The target was a DUF2283 domain-containing protein from Actinomycetota, possibly a single domain of it: MSLRAGPYTFNHVTYDGPSDVLYAAIASPGAAAERRPTPEAHVLRFDSRGRFAGIILVSPREQLEREGGVFISLPDGSRARVQGFDRLLGDTNEY

The starting binder was an antibody Fv: VH: QVQLQQSGAELVRPGTSVKISCKASGYTFTQYDMGWVKQRPGHGLEWIGDIVPLIGFTNYNEKFKGKATLTADTSSSTAYMQLSSLTSEDSAVYFCATWQNGNAYWGQGTTLTVSS VL: DIQMTQSSSSFSVSLGDRTTITCKASEDISDALAWFQQKPGNAPRLLISGADILQTGVPSRFSGSGSGKDYTLSITSLQTEDVATYYCQQLYSDTQTFGGGTKLEIK

The site combined strands carrying A33 to P37, A41 to R45 and the nonpolar V21, I56 and V58 with loops at S28 to A32 and S48 to G50. Binder residues are marked HC (heavy chain) or LC (light chain), and unmarked residues are the target's. Numbering is sequential along each chain. Every structure and binding effect described here was computed, not measured.

The first step changed A to V at LC position 32, which was predicted to weaken binding relative to the starting design. The alanine in CDR-L1 had only grazed S48, and valine merely brushed D47 and S48. New hydrogen bonds appeared from LC Y92 and LC S93, so the contacts did not explain the loss.

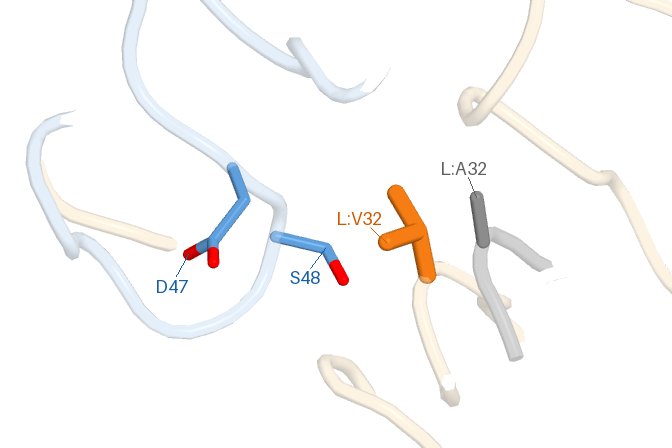
A to V at LC 32 beside D47 and S48, with the old side chain gray, the new one orange and target residues blue. Each close-up shows one of several predicted models, with close polar atoms joined by dashes; the description keeps to bonds found in a majority of the models.

The read on D to E at HC 50, I to W at HC 55 and N to R at HC 101 was a probable large loss in affinity. The originals had formed a salt bridge with R35, packed against A41, and hydrogen-bonded to E34 and R36, respectively. The variant could not be placed reliably, leaving the cause unclear.

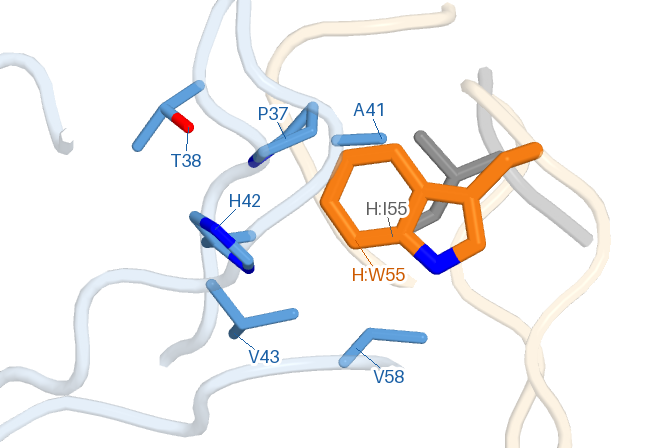
I to W at HC 55, overlaid on the earlier pose, near P37, A41 and V43.

With I to P at HC 55, Y to K at LC 92 and D to T at LC 94 installed, the binder was expected to be far inferior. No dependable pose emerged. Threonine could not keep LC D94's salt bridge to R45, and lysine may have been a poor substitute for the ring lying against A31.

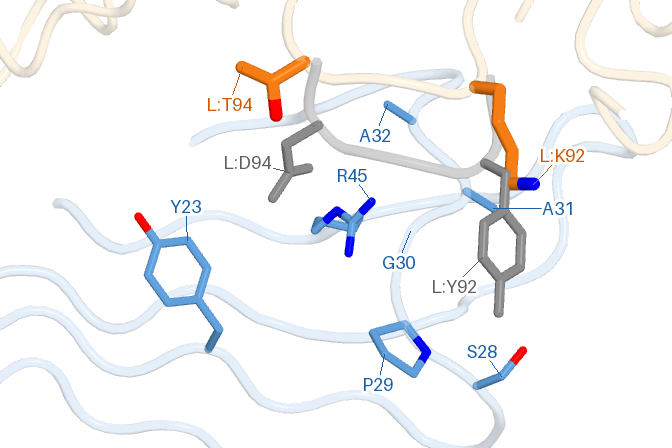
Y to K at LC 92 and D to T at LC 94, with A31 and R45.

After Y to W at HC 32, F to D at HC 57 and Y to I at LC 92, predicted binding was much poorer. The original rings had rested on R36, on the V21, I56 and V58 patch, and on A31. The new pose was uncertain, but aspartate against that nonpolar patch was a plausible liability.

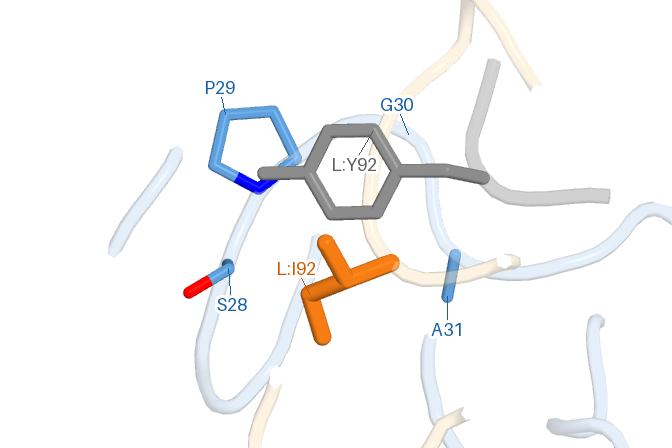
Y to I at LC 92 beside S28 to A31.

Relative to the running best, I to L at HC 55 left the modelled interaction neither stronger nor weaker. Leucine kept the contact with A41 and also reached P37, suggesting that either aliphatic shape suited this part of CDR-H2.

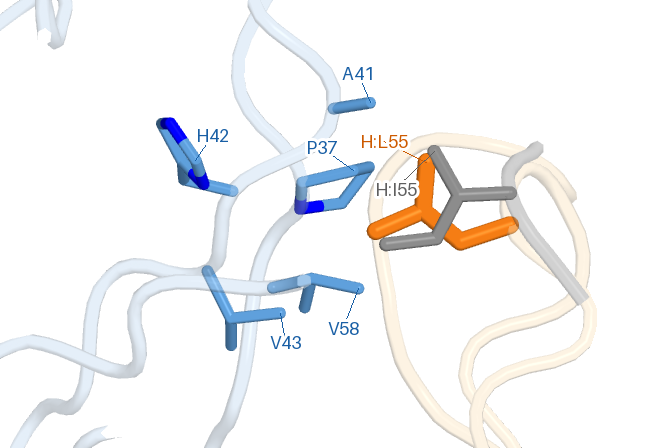
I to L at HC 55, with P37 and A41.

N to E at HC 101 probably made no real difference to predicted affinity. This CDR-H3 position kept its backbone hydrogen bond to E34, and its hydrogen bond to R36 became a salt bridge. The new carboxylate also sat near E34, whose like charge may have offset the benefit.

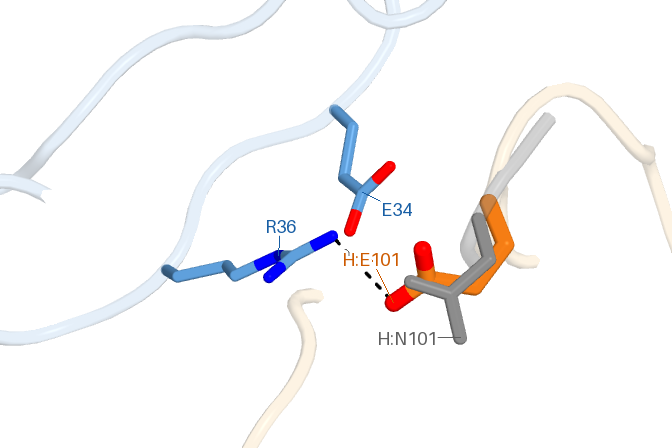
N to E at HC 101, with E34 and R36.

With Y to K at HC 32, F to W at HC 57 and D to E at LC 52, the binder was predicted to be inferior. Lysine traded packing on R36 for a salt bridge with E34. Tryptophan held I56 and V58 but lost V21, and the longer acid at LC 52 lost the salt bridge to R49. These losses may have outweighed the new contacts.

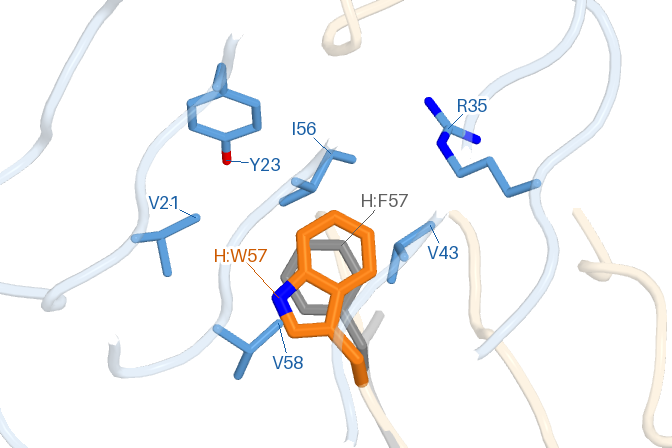
F to W at HC 57, with V21, I56 and V58.

Computed binding was much poorer after Q to K at HC 31, N to R at HC 101 and L to S at LC 91. Lysine, like glutamine, only skimmed R35 to P37, but brought positive charge toward the arginines. HC R101 lost the hydrogen bonds to E34 and R36, while LC S91 gave up packing on A33 and a backbone bond to A32. HC D33's backbone bond to R35 also disappeared.

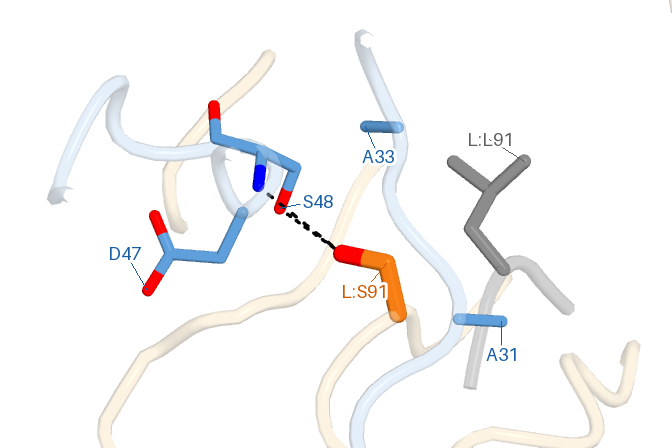
L to S at LC 91, with A31, A33 and S48.

V to N at HC 52 made the predicted interaction far weaker than that of the running best. Valine had packed against P37, and the variant had no reliable pose. Since this was the only replacement, it suggested that a polar amide was ill suited to facing the proline ring.

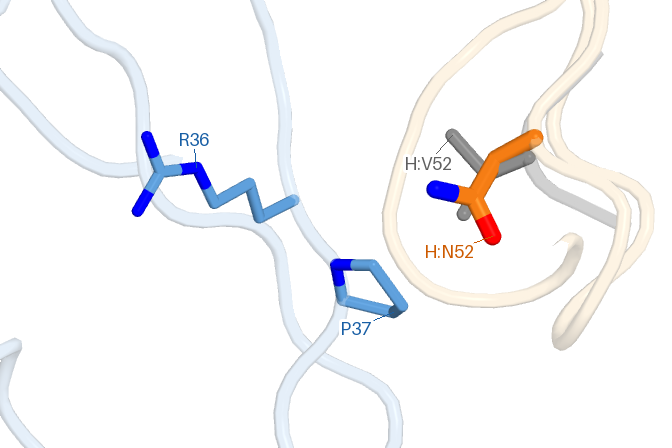
V to N at HC 52, with R36 and P37.

For D to E at HC 50, L to T at HC 54 and Y to P at LC 92, the forecast was a large loss in affinity. Glutamate still paired with R35, but the smaller threonine nearly lost touch with P37. Proline, which has no backbone NH, lay against G30 and lost the backbone bond to A31. The HC D33 backbone bond to R35 and the LC D94 salt bridge to R45 also went.

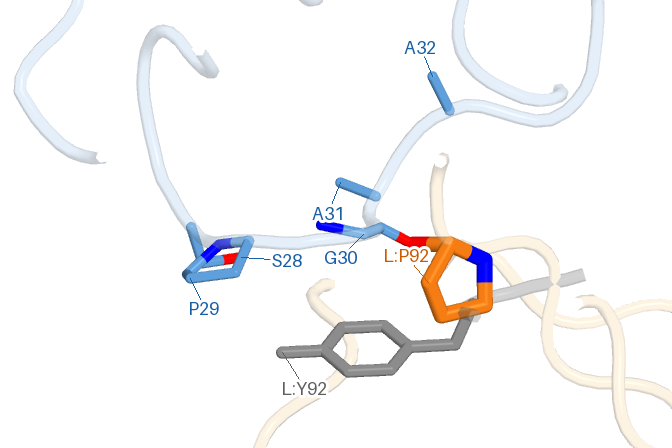
Y to P at LC 92 beside S28 to A32.

Carrying L to F at HC 54, F to Y at HC 57 and N to R at HC 101, the binder was expected to be far inferior. These positions had contacted P37, the nonpolar patch, and E34 and R36. No trustworthy pose was obtained, although arginine near R36 was again a possible source of repulsion.

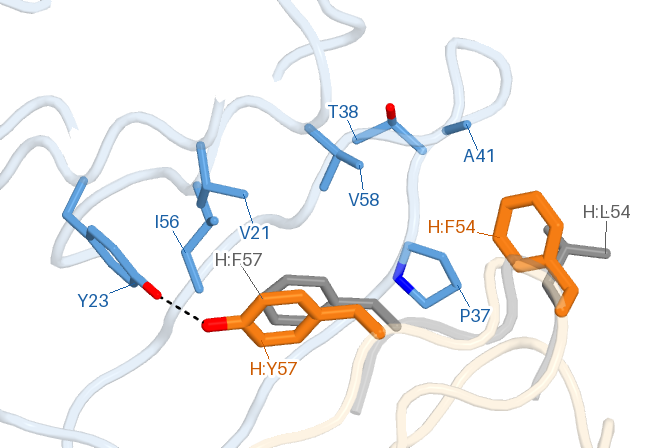
F to Y at HC 57 and L to F at HC 54, with P37, I56 and V58.

Following Q to D at HC 31, I to F at HC 55 and F to Y at HC 57, binding was predicted to be much poorer. This variant could not be positioned with confidence either. A ring may have been too bulky where isoleucine had met A41, but no replacement could be singled out.

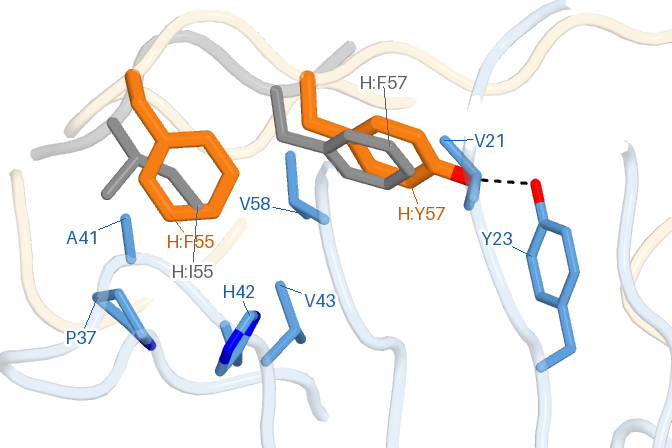
F to Y at HC 57 and I to F at HC 55, with V21, A41 and V58.

Against the running best, Q to E at HC 31, D to S at HC 33 and N to E at HC 101 strengthened the predicted interaction, and all were carried forward. In CDR-H1, HC E31 turned a glancing contact into a salt bridge and a backbone hydrogen bond with R36. HC S33 gave up the salt bridge to R35, but kept its packing and backbone pairing and added a hydrogen bond to that residue's backbone. HC E101 retained only its backbone bond to E34, and HC F57 extended to V43. Because the HC 101 replacement had been neutral alone, the gain probably involved CDR-H1.

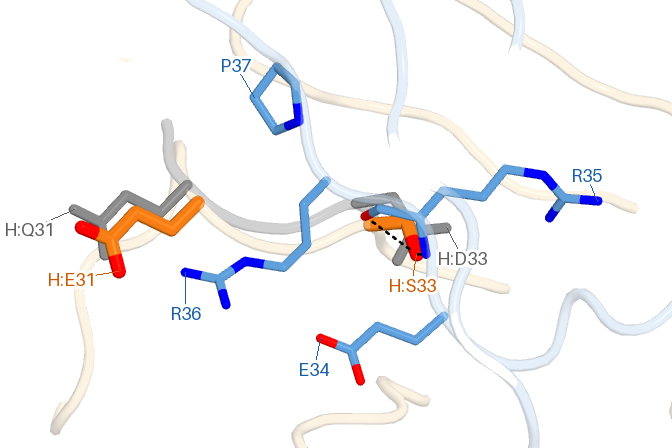
D to S at HC 33 and Q to E at HC 31, with E34 to P37.

The read on E to K at HC 31, Y to E at HC 32 and G to L at HC 102 was a probable steep loss in affinity. Lysine forfeited the bonds to R36, and glutamate replaced ring packing on E34 and R36 with a like charge beside E34. Leucine gained a backbone bond to E34 and packing on R49 and G50, apparently too little to compensate.

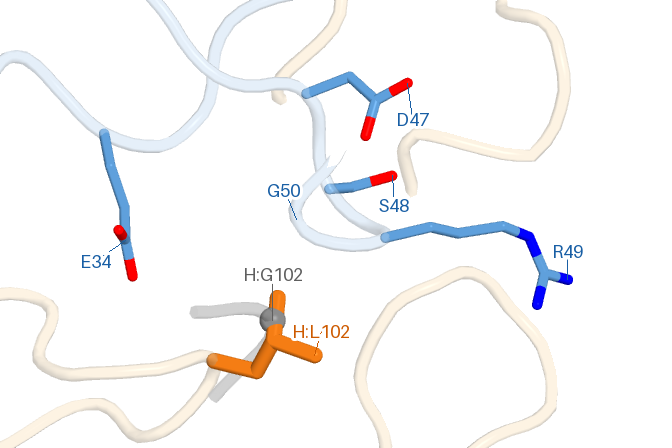
G to L at HC 102, with E34, R49 and G50.

With A to D at LC 32 installed, the binder was predicted to be superior, and it became the running best. Where alanine had hardly reached S48, aspartate hydrogen-bonded to both its backbone and its side chain. Given the earlier result with valine, the benefit seemed to come from a hydrogen-bond acceptor rather than added bulk.

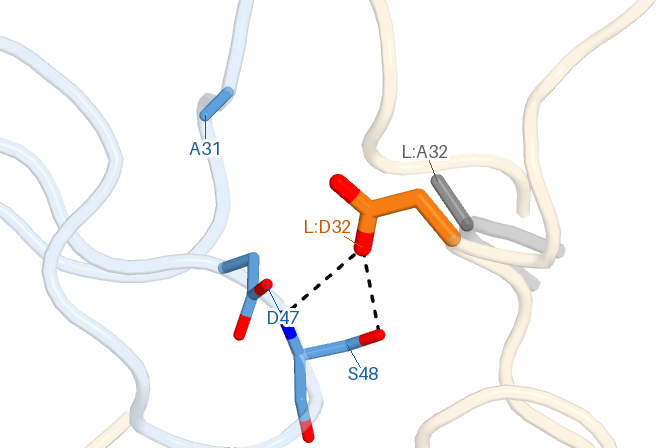
A to D at LC 32, with A31, D47 and S48.

Modelled binding was much poorer with V to M at HC 52, D to L at LC 32 and Y to L at LC 92. LC L32 exchanged the S48 hydrogen bonds for packing on D47, and LC L92 exchanged packing on S28 and P29 for a backbone bond to A31. Methionine kept P37 and V43 and spread onto R35 and R36, possibly crowding out HC S33, which lost its hold on R35.

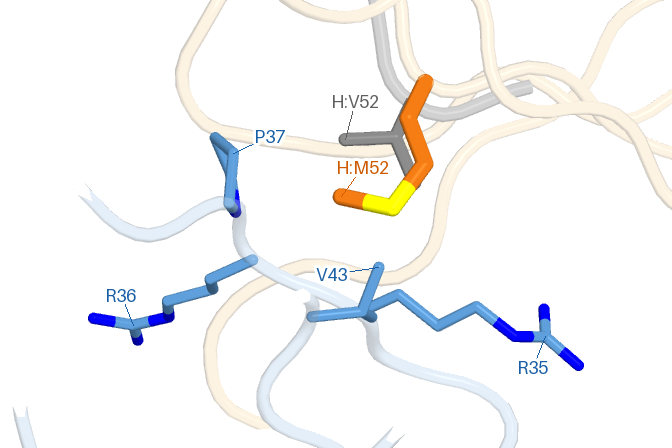
V to M at HC 52, with R35, R36, P37 and V43.

Relative to the running best, F to Y at HC 57, S to D at LC 30 and I to L at LC 53 left predicted binding about the same and were not kept. Tyrosine held V43, I56 and V58 but lost V21, and leucine slipped away from R49. A new hydrogen bond from LC D30 to S28 may have balanced those losses.

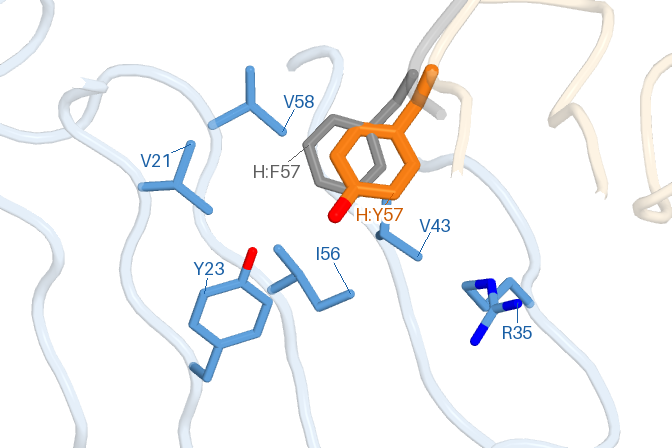
F to Y at HC 57, with V21, V43, I56 and V58.

The best design overall carried Q to E at HC 31, D to S at HC 33, N to E at HC 101 and A to D at LC 32. It was predicted to bind far better than the start, with a confidently modelled interface.

Its sequence was: VH: QVQLQQSGAELVRPGTSVKISCKASGYTFTEYSMGWVKQRPGHGLEWIGDIVPLIGFTNYNEKFKGKATLTADTSSSTAYMQLSSLTSEDSAVYFCATWQEGNAYWGQGTTLTVSS VL: DIQMTQSSSSFSVSLGDRTTITCKASEDISDDLAWFQQKPGNAPRLLISGADILQTGVPSRFSGSGSGKDYTLSITSLQTEDVATYYCQQLYSDTQTFGGGTKLEIK

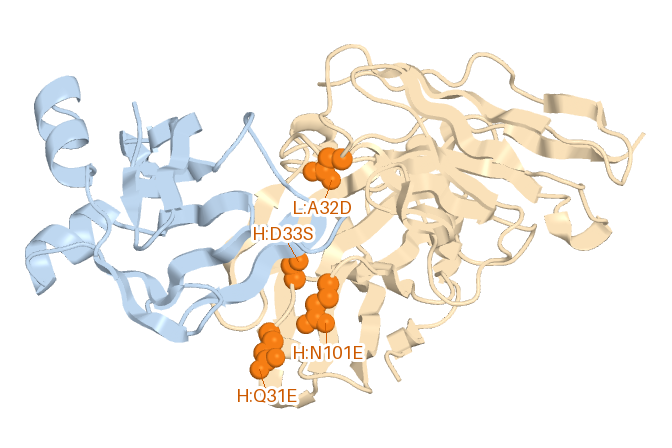
The final complex, with the target pale blue, the binder pale orange and the changed side chains as orange spheres.

The predictions favored acidic partners for the target's arginines: HC E31 for R36, HC D50 for R35, LC D94 for R35 and R45, and LC D52 for R49. They also favored a small polar residue at HC 33 along the R35 backbone and an acceptor at LC 32 for S48. HC 101 could be asparagine or glutamate. Nonpolar contacts came from HC V52 and HC L54 on P37, isoleucine or leucine at HC 55 on A41, and a ring at HC 57 over V43, I56 and V58. HC Y32, LC L91 and LC Y92 supplied further packing.

The clearest things to avoid were asparagine at HC 52 and valine at LC 32. Positive charge at HC 31 or HC 101, large rings at HC 55 and replacements of LC Y92 appeared only in designs predicted to be far weaker, though always alongside other changes.